The target was a TNase-like domain-containing protein from Gammaproteobacteria.

Target sequence: MKKLLLIPLLFLSAHTQADYYAKVTYVYDGDTISVTKPNNAKYRVRLVNIDAPEVSHKEKAAPAQPYSAQAKQYLMSMVMNQNVLIKEHGTDNYGRFLGEVYLNKLNVNKAMVASGYAWAYRYKLADQEYLQLENNARTKKIGLWKSPNPINPYEWRKNY

Starting minibinder sequence: MPLTPEEREKVREMRELIRELRRLYRKLRREARKNPELVDFLKLIKEQMEVAERYVDEAVKKGSSDIDLVVAMLQIAVLAAKRLLRRRRRR

This is the structural model for those sequences.
Amino acid sequence: MKKLLLIPLLFLSAHTQADYYAKVTYVYDGDTISVTKPNNAKYRVRLVNIDAPEVSHKEKAAPAQPYSAQAKQYLMSMVMNQNVLIKEHGTDNYGRFLGEVYLNKLNVNKAMVASGYAWAYRYKLADQEYLQLENNARTKKIGLWKSPNPINPYEWRKNY
Amino acid sequence: MPLTPEEREKVREMRELIRELRRLYRKLRREARKNPELVDFLKLIKEQMEVAERYVDEAVKKGSSDIDLVVAMLQIAVLAAKRLLRRRRRR
């Protein structure tokens, strides 16, 4: 029964993810950052479970969404040059690591939604608190929800 | 629905942090007269105070919701404002 012993080992290693600390060294937009670990390794991290208003993309002739600059600036104000805890959730198709970003006790991903600078990203969303935070921000007309016709970044990307 | 003792303490903490953030905002606003680059950061801080005040009002009226997240957001906003004031004082 030698074959069965190998399968459990591989399965166990797939369930182990190490959280890590790293310094935020760049903020691309309201949901994407670059971090540098103490060993100088650099990673792009996408804030999982959220979708921030799109910044401009020259290569697509895509204009910036309303509130994209404010979302980027809010994220920068919290995390730029700070040591953060990254809880990894895998990778995306663009080579970014998906993560929840923590500064002290603050879940930064949730703060982006609660303050009205990002939408909850509904696709395969397990943590329902993100939807509750979005609904609260909508009801209170916080941040981007002050706009009369906010456009979901997913729909925005389809038009550009 | 009355607040629990723990919730009342967190509401007091939120109010203290909002007062501190308001004091820091006034200092940054004075600095912004000399440094127009601060205008965008002032807008962010003002929005953070508005968000926090709305959460305090809801917590008092309807009971606890998301209080721990708001306290953490306020603590970080105060730290960010203090860091910005330190950099501007040295100019």
């Amino acid at each position: 029964m030698k074959k069965l012993l190998l399968i459990p080992l591989l399965f166990l290693s797939a369930h182990t993810q190490a959280d890590y600390y790293a310094k935020v060294t760049y903020v691309y937009d309201g949901d994407t950052i670059s971090v540098t670990k103490p060993n100088n390794a650099k990673y792009r991290v996408r804030l999982v479970n959220i979708d921030a208003p799109e910044v401009s993309h020259k290569e697509k002739a895509a204009p910036a969404q309303p509130y994209s600059a404010q979302a980027k600036q809010y994220l920068m104000s919290m995390v730029m040059n700070q040591n953060v805890l990254i809880k990894e959730h895998g990778t995306d198709n663009y080579g970014r690591f998906l993560g929840e970003v923590y500064l002290n006790k603050l879940n930064v991903n949730k703060a982006m939604v609660a303050s009205g600078y990002a939408w909850a990203y509904r696709y395969k969303l397990a943590d329902q608190e993100y939807l509750q935070l979005e609904n609260n921000a909508r009801t209170k007309k916080i941040g981007l929800w002050k706009s009369p016709n906010p456009i979901n970044p997913y729909e925005w990307r389809k038009n550009y | 629905m009355p607040l629990t003792p723990e919730e009342r303490e967190k509401v007091r903490e939120m109010r203290e942090l909002i007062r501190e953030l308001r004091r820091l905002y006034r200092k940054l606003r004075r600095e912004a007269r000399k440094n127009p680059e601060l205008v965008d950061f002032l807008k962010l801080i003002k929005e953070q105070m508005e968000v926090a005040e709305r959460y305090v009002d809801e917590a008092v009226k309807k009971g606890s919701s998301d209080i721990d997240l708001v306290v953490a957001m306020l603590q970080i906003a105060v730290l960010a404002a203090k860091r910005l004031l330190r950099r501007r004082r040295r100019r």

All structures and outcomes were computed rather than measured, with each effect judged by comparing predicted interfaces.

The first variant combined E58K and A72L. In the starting binder, Glu58 on helix 2 lay against target Lys140, and Ala72 on helix 3 against target Leu106. The pair was predicted to be very harmful, and the starting design remained the baseline. No reliable binding arrangement emerged. Repulsion between the two lysines or crowding by the larger leucine could have been responsible, but the effects were not separated.

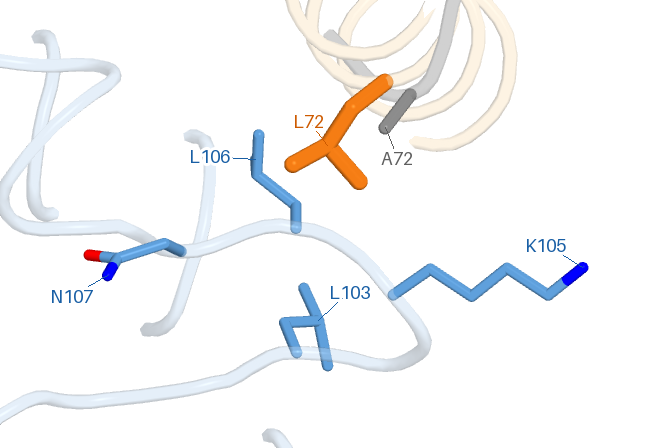
A72L overlaid on the baseline pose near target Leu103, Leu106 and Asn107, with the old side chain gray, the new one orange and target residues blue. Each close-up shows one of several predicted models, with close polar atoms joined by dashes; a bond that most other predictions lack is treated as absent in the text.

R54K changed a helix 2 arginine that rested on target Lys140 and hydrogen-bonded to the backbone of Lys140 and Lys141. The modelled interaction got stronger, and this variant became the baseline. Lys54 kept both interactions with target Lys140 and exchanged the Lys141 bond for packing against Ile142, while binder Phe41 gained contact with target Ser77. With the charge unchanged, the slimmer lysine may simply have fitted this surface better.

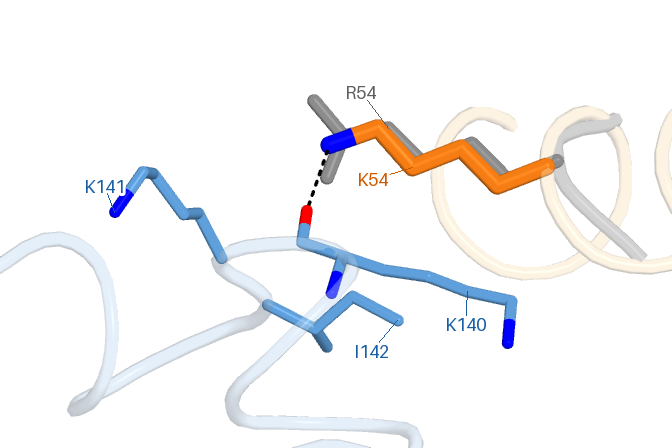
R54K beside target Lys140, Lys141 and Ile142.

E47R, E50D and Y55L were then made together on helix 2. Glu47 had hydrogen-bonded to target Tyr117, Glu50 had grazed target Lys146, and Tyr55 had leaned on target Lys140. The variant was far inferior by the score and was discarded. It could not be placed on the target with confidence. An arginine near the positive target Lys146 was a plausible cause, although the shorter acid or the missing aromatic ring may also have mattered.

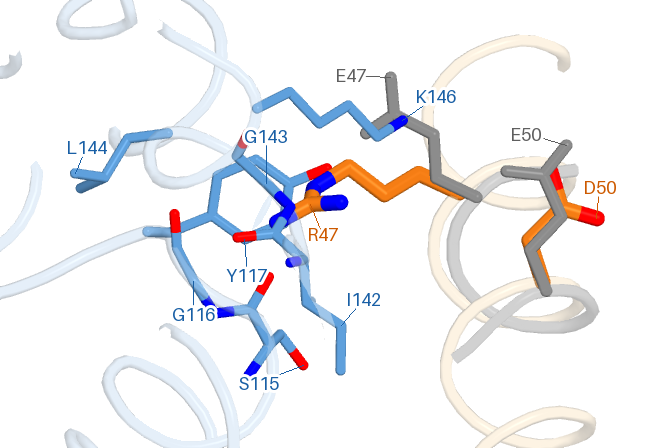
E47R and E50D overlaid on the baseline pose near target Tyr117, Ile142 and Lys146.

Another helix 2 variant carried K43E and Q48F. Lys43 had no persistent partner, whereas Gln48 packed against target Tyr74 and hydrogen-bonded to both Tyr74 and Ser115. This variant was predicted to bind much worse and was dropped. Its position on the target was uncertain. Phenylalanine cannot make the hydrogen bonds of glutamine and may have been too bulky, though the charge reversal could not be excluded as a cause.

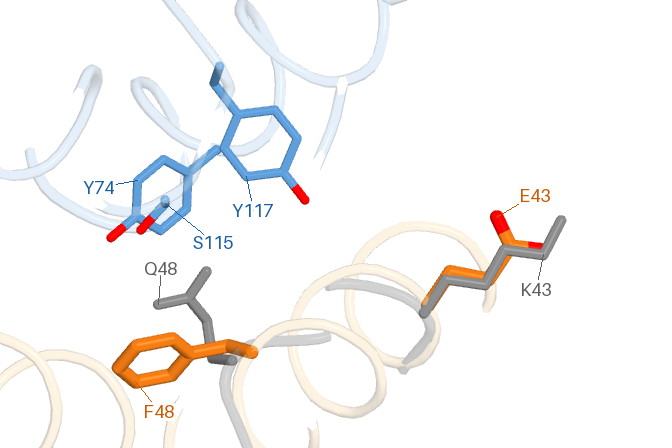
Q48F and K43E overlaid on the baseline pose, with target Tyr74, Ser115 and Tyr117.

L44Q and I76T made two hydrophobic positions more polar. Leu44 on helix 2 had contacted target Gln73 and Tyr74, and Ile76 on helix 3 had contacted target Met78, Leu103 and Leu106. The modelled interface improved, and both mutations were carried forward. Gln44 kept the same partners, and Thr76 kept all but Leu103. Binder Tyr55 gained packing against target Ile142, while binder Gln48 lost its hydrogen bonds. These mixed changes did not clearly explain the gain.

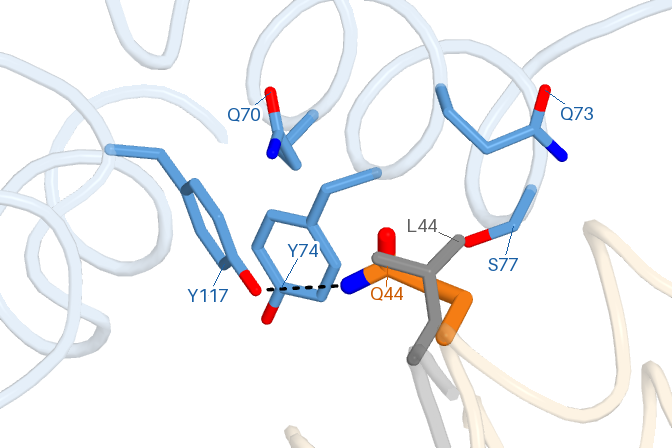
L44Q near target Gln73, Tyr74 and Tyr117.

A72I enlarged the helix 3 alanine that sat against target Leu106. The modelled interaction got much weaker, so alanine was retained. The binder shifted, and Ile72 met target Ala114 instead. Some contacts formed elsewhere, but binder Gln48 left target Tyr74 and binder Lys54 lost its bond to the target backbone. The original arrangement probably had no room for a branched side chain here, consistent with the earlier variant containing A72L.

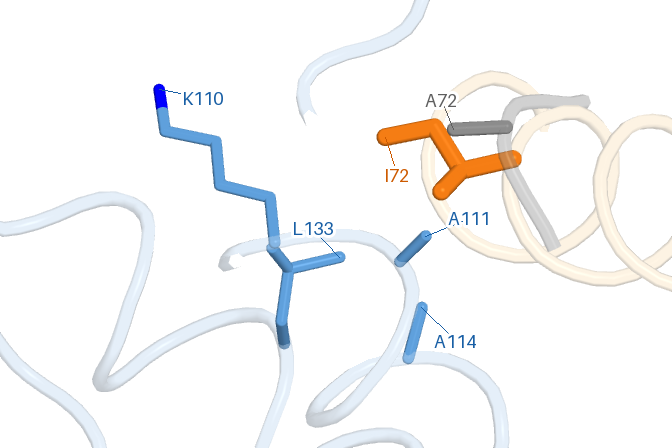
A72I near target Lys110, Ala111, Ala114 and Leu133, with the baseline binder overlaid on the variant's pose.

M73W replaced the neighbouring methionine, which lay against target Leu106 and Ala111. The mutation was predicted to be strongly harmful and was not kept. No dependable pose was found, suggesting that a rigid indole could not fit a hydrophobic site that accepted flexible methionine.

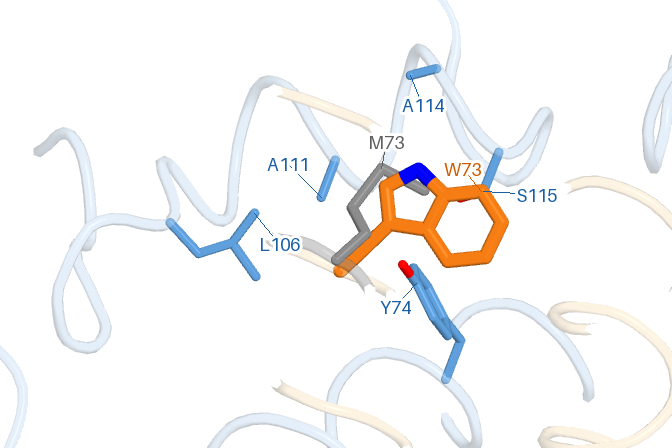
M73W overlaid on the baseline pose near target Leu106, Ala111 and Ala114.

Y55G removed a helix 2 side chain that hydrogen-bonded to the backbone of target Ala114 and packed against Lys140 and Ile142. The variant was predicted to bind worse, and Tyr55 stayed. Gly55 made no lasting contact, and the hydrogen bonds from binder Lys54 to target Lys140 and from binder Asp66 to target Asn136 also disappeared. The ring probably helped to seat this region, and glycine may also have loosened the helix.

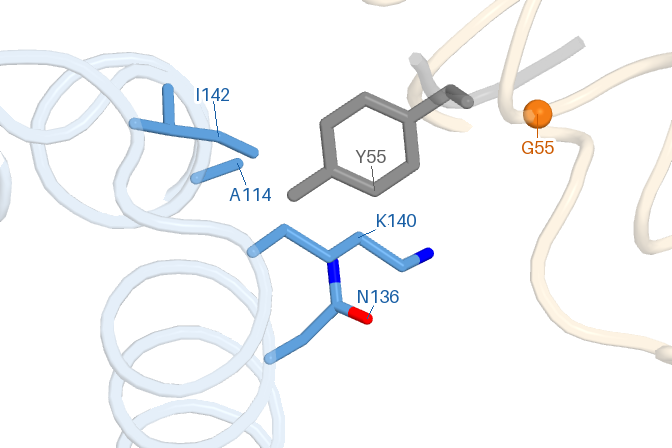
Y55G with target Ala114, Asn136, Lys140 and Ile142.

K54R, Y55L and M73E were tested together. On the target, Lys140 had been engaged by binder Lys54; Ala114, Lys140 and Ile142 by binder Tyr55; and Leu106 and Ala111 by binder Met73. The modelled interface deteriorated sharply, leaving the baseline unchanged. The complex was too uncertain to assign contacts. Burying a carboxylate in a nonpolar site was probably costly, but the other two mutations had also appeared in inferior designs.

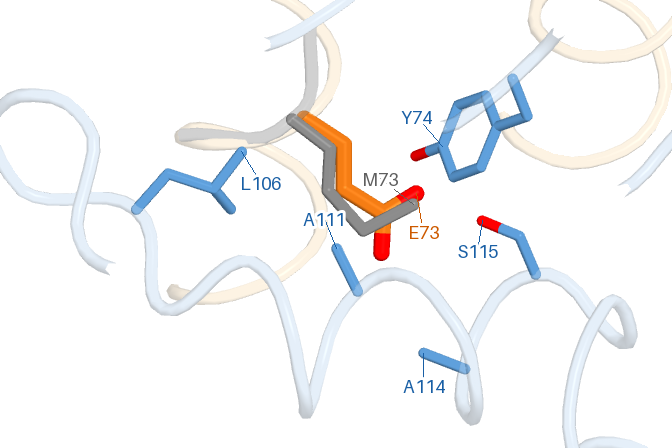
M73E overlaid on the baseline pose near target Leu106, Ala111 and Ala114.

D66E and R83K each preserved charge. Asp66, in a binder loop, had hydrogen-bonded to target Asn136 while lying near the similarly charged target Glu129, and Arg83 on helix 3 had rested on target Gln82. The variant was inferior by the score and was set aside. Glu66 kept the hydrogen bond, but Lys83 only brushed its partner. Binder Phe41 and Thr76 also lost contact with target Ser77 and Met78, respectively, so looser packing in that region may have explained the result.

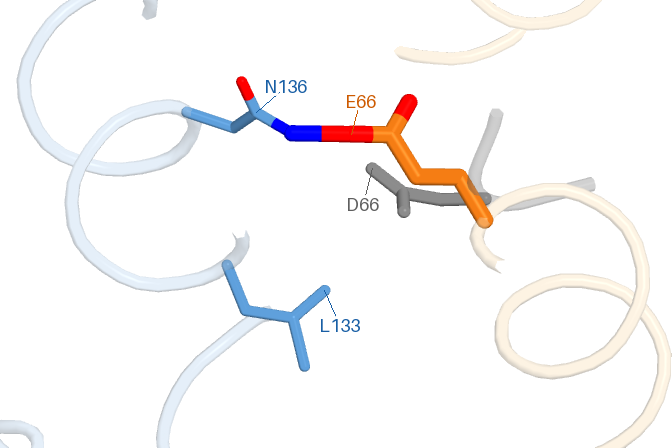
D66E beside target Leu133 and Asn136.

E58D shortened the acid that lay against target Lys140, and D66N neutralized the one near target Glu129 and Asn136. The variant was predicted to bind better and became the baseline. Asp58 formed a salt bridge with target Lys140, Asn66 packed against target Leu133 in place of the Asn136 bond, and binder Met73 reached target Ala114. The added attraction and the relief of repulsion were both plausible contributors, though neither was isolated.

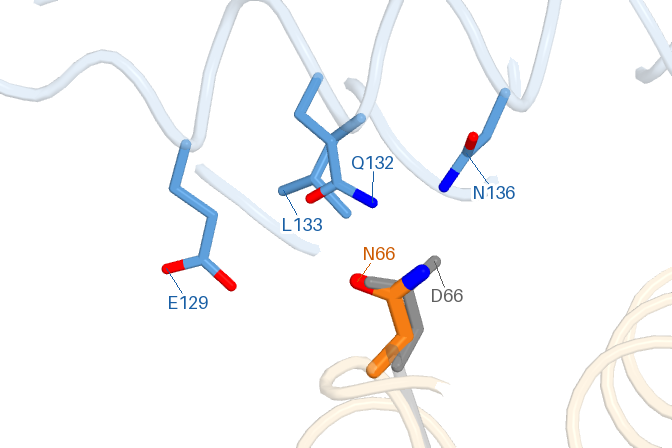
D66N near target Glu129, Leu133 and Asn136.

The next variant combined D40M and E47D on helix 2 with L69M on helix 3. Asp40 had touched target Gln73, Glu47 had made a hydrogen bond to target Tyr117 and a salt bridge to Lys146, and Leu69 had packed against target Lys110 and Leu133. The modelled interaction got weaker, and none was retained. Met40 additionally reached target Met76 and Ser77, but Asp47 lost the salt bridge and Met69 lost target Lys110. Binder Tyr55 also disengaged from target Ala114 and Ile142. These losses apparently outweighed the new contacts.

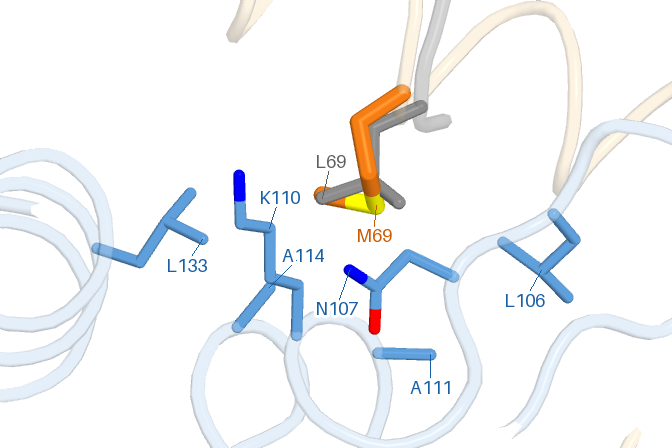
L69M among target Leu106, Lys110, Ala114 and Leu133.

F41Y, Q44L and A52G all fell on helix 2. Phe41 had touched target Ser77, Gln44 had packed against target Gln73 and Tyr74 and bonded to the Gln70 backbone, and Ala52 had no regular contact. The combination was predicted to be helpful and became the baseline. Leu44 gave up the hydrogen bond but added packing against target Tyr117. Tyr41 only skimmed target Gln73, which binder Asp40 no longer touched, and Gly52 had no partner. Leucine against two tyrosines may have helped, but the opposite mutation had also been part of a superior variant, so its contribution remained uncertain.

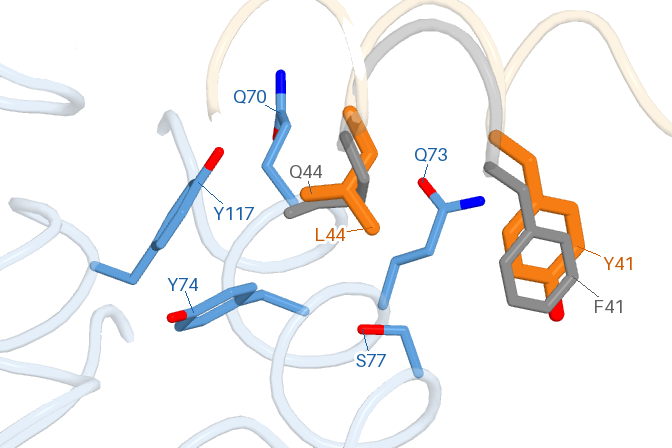
Q44L and F41Y near target Gln73, Tyr74, Ser77 and Tyr117.

K54E and R83L removed two positive charges. Lys54 had bonded to the backbone of target Lys140 and packed against Lys140 and Ile142, while Arg83 had bonded to the backbone of target Ser77 and contacted Gln82. The modelled interface deteriorated, and the baseline stood. Glu54 made only marginal contact and Leu83 had no stable partner. Despite new hydrogen bonds elsewhere, the loss of both backbone bonds was a likely cost, as was the approach of binder Lys62 to target Lys140.

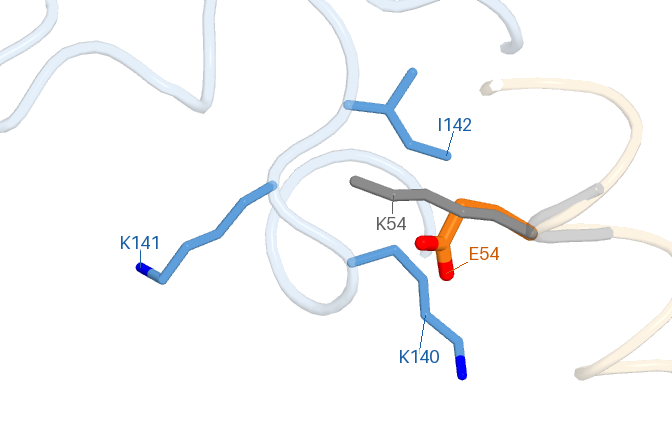
K54E beside target Lys140, Lys141 and Ile142.

T4S, in a loop near the binder's N-terminus, and M49I, on helix 2, altered residues without sustained target contact. The pair was predicted to be harmless but offered no gain and was not adopted. Neither new residue engaged the target, which probably explained the similar outcome.

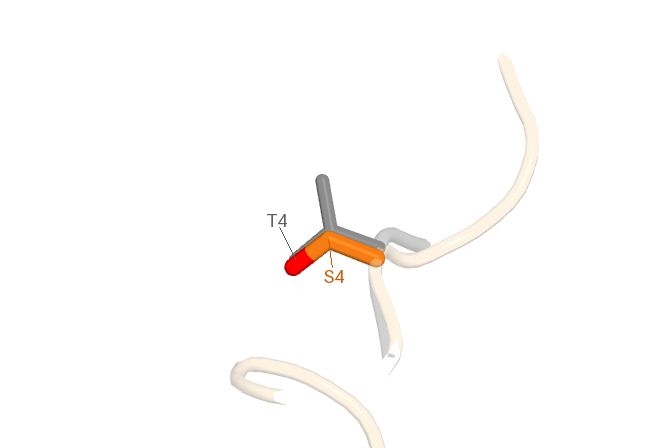
T4S, with no target residue near enough to be drawn.

N35H changed another binder loop residue that lacked a consistent target partner. The variant was about equal by the score, and Asn35 was kept. His35 likewise stayed out of the interface, presumably leaving it undisturbed.

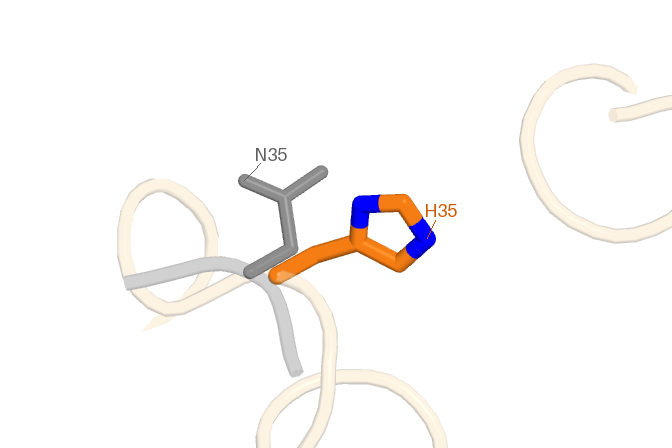
N35H, with no target residue within drawing range.

The best design overall was the baseline established by F41Y, Q44L and A52G. It differed from the start by F41Y, A52G, R54K, E58D, D66N and I76T, with position 44 back at leucine. Its interface was confidently modelled, and it was predicted to bind far better than the starting design.

Final sequence: MPLTPEEREKVREMRELIRELRRLYRKLRREARKNPELVDYLKLIKEQMEVGEKYVDDAVKKGSSNIDLVVAMLQTAVLAAKRLLRRRRRR

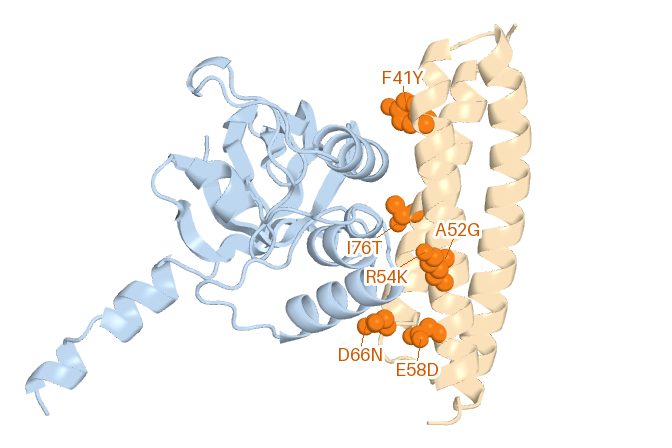
The final complex, with the target pale blue, the binder pale orange and side chains that differ from the start as orange spheres.

On binder helix 2, the predictions favored leucine or glutamine at 44 and glutamine at 48 against target Tyr74, and a glutamate at 47 long enough to reach target Tyr117 and Lys146. Binder Val51, Lys54 and Tyr55 covered target Ile142, with the latter two also bonding to the target backbone, while binder Glu50 and Asp58 paired with target Lys146 and Lys140. In the binder loop, the favored design had a neutral Asn66 near target Glu129. On helix 3, it placed hydrophobic Leu69 against target Leu133, with small Ala72, flexible Met73 and compact Thr76 around target Leu106, and a long Arg83 reaching target Ser77 and Gln82. Single mutations argued against extra bulk at 72 or 73 and against removing the side chain at 55. Less directly, combined mutations suggested avoiding positive charge at 47 or 58, negative charge at 54 or 73, an aromatic ring at 48 and replacement of Arg83.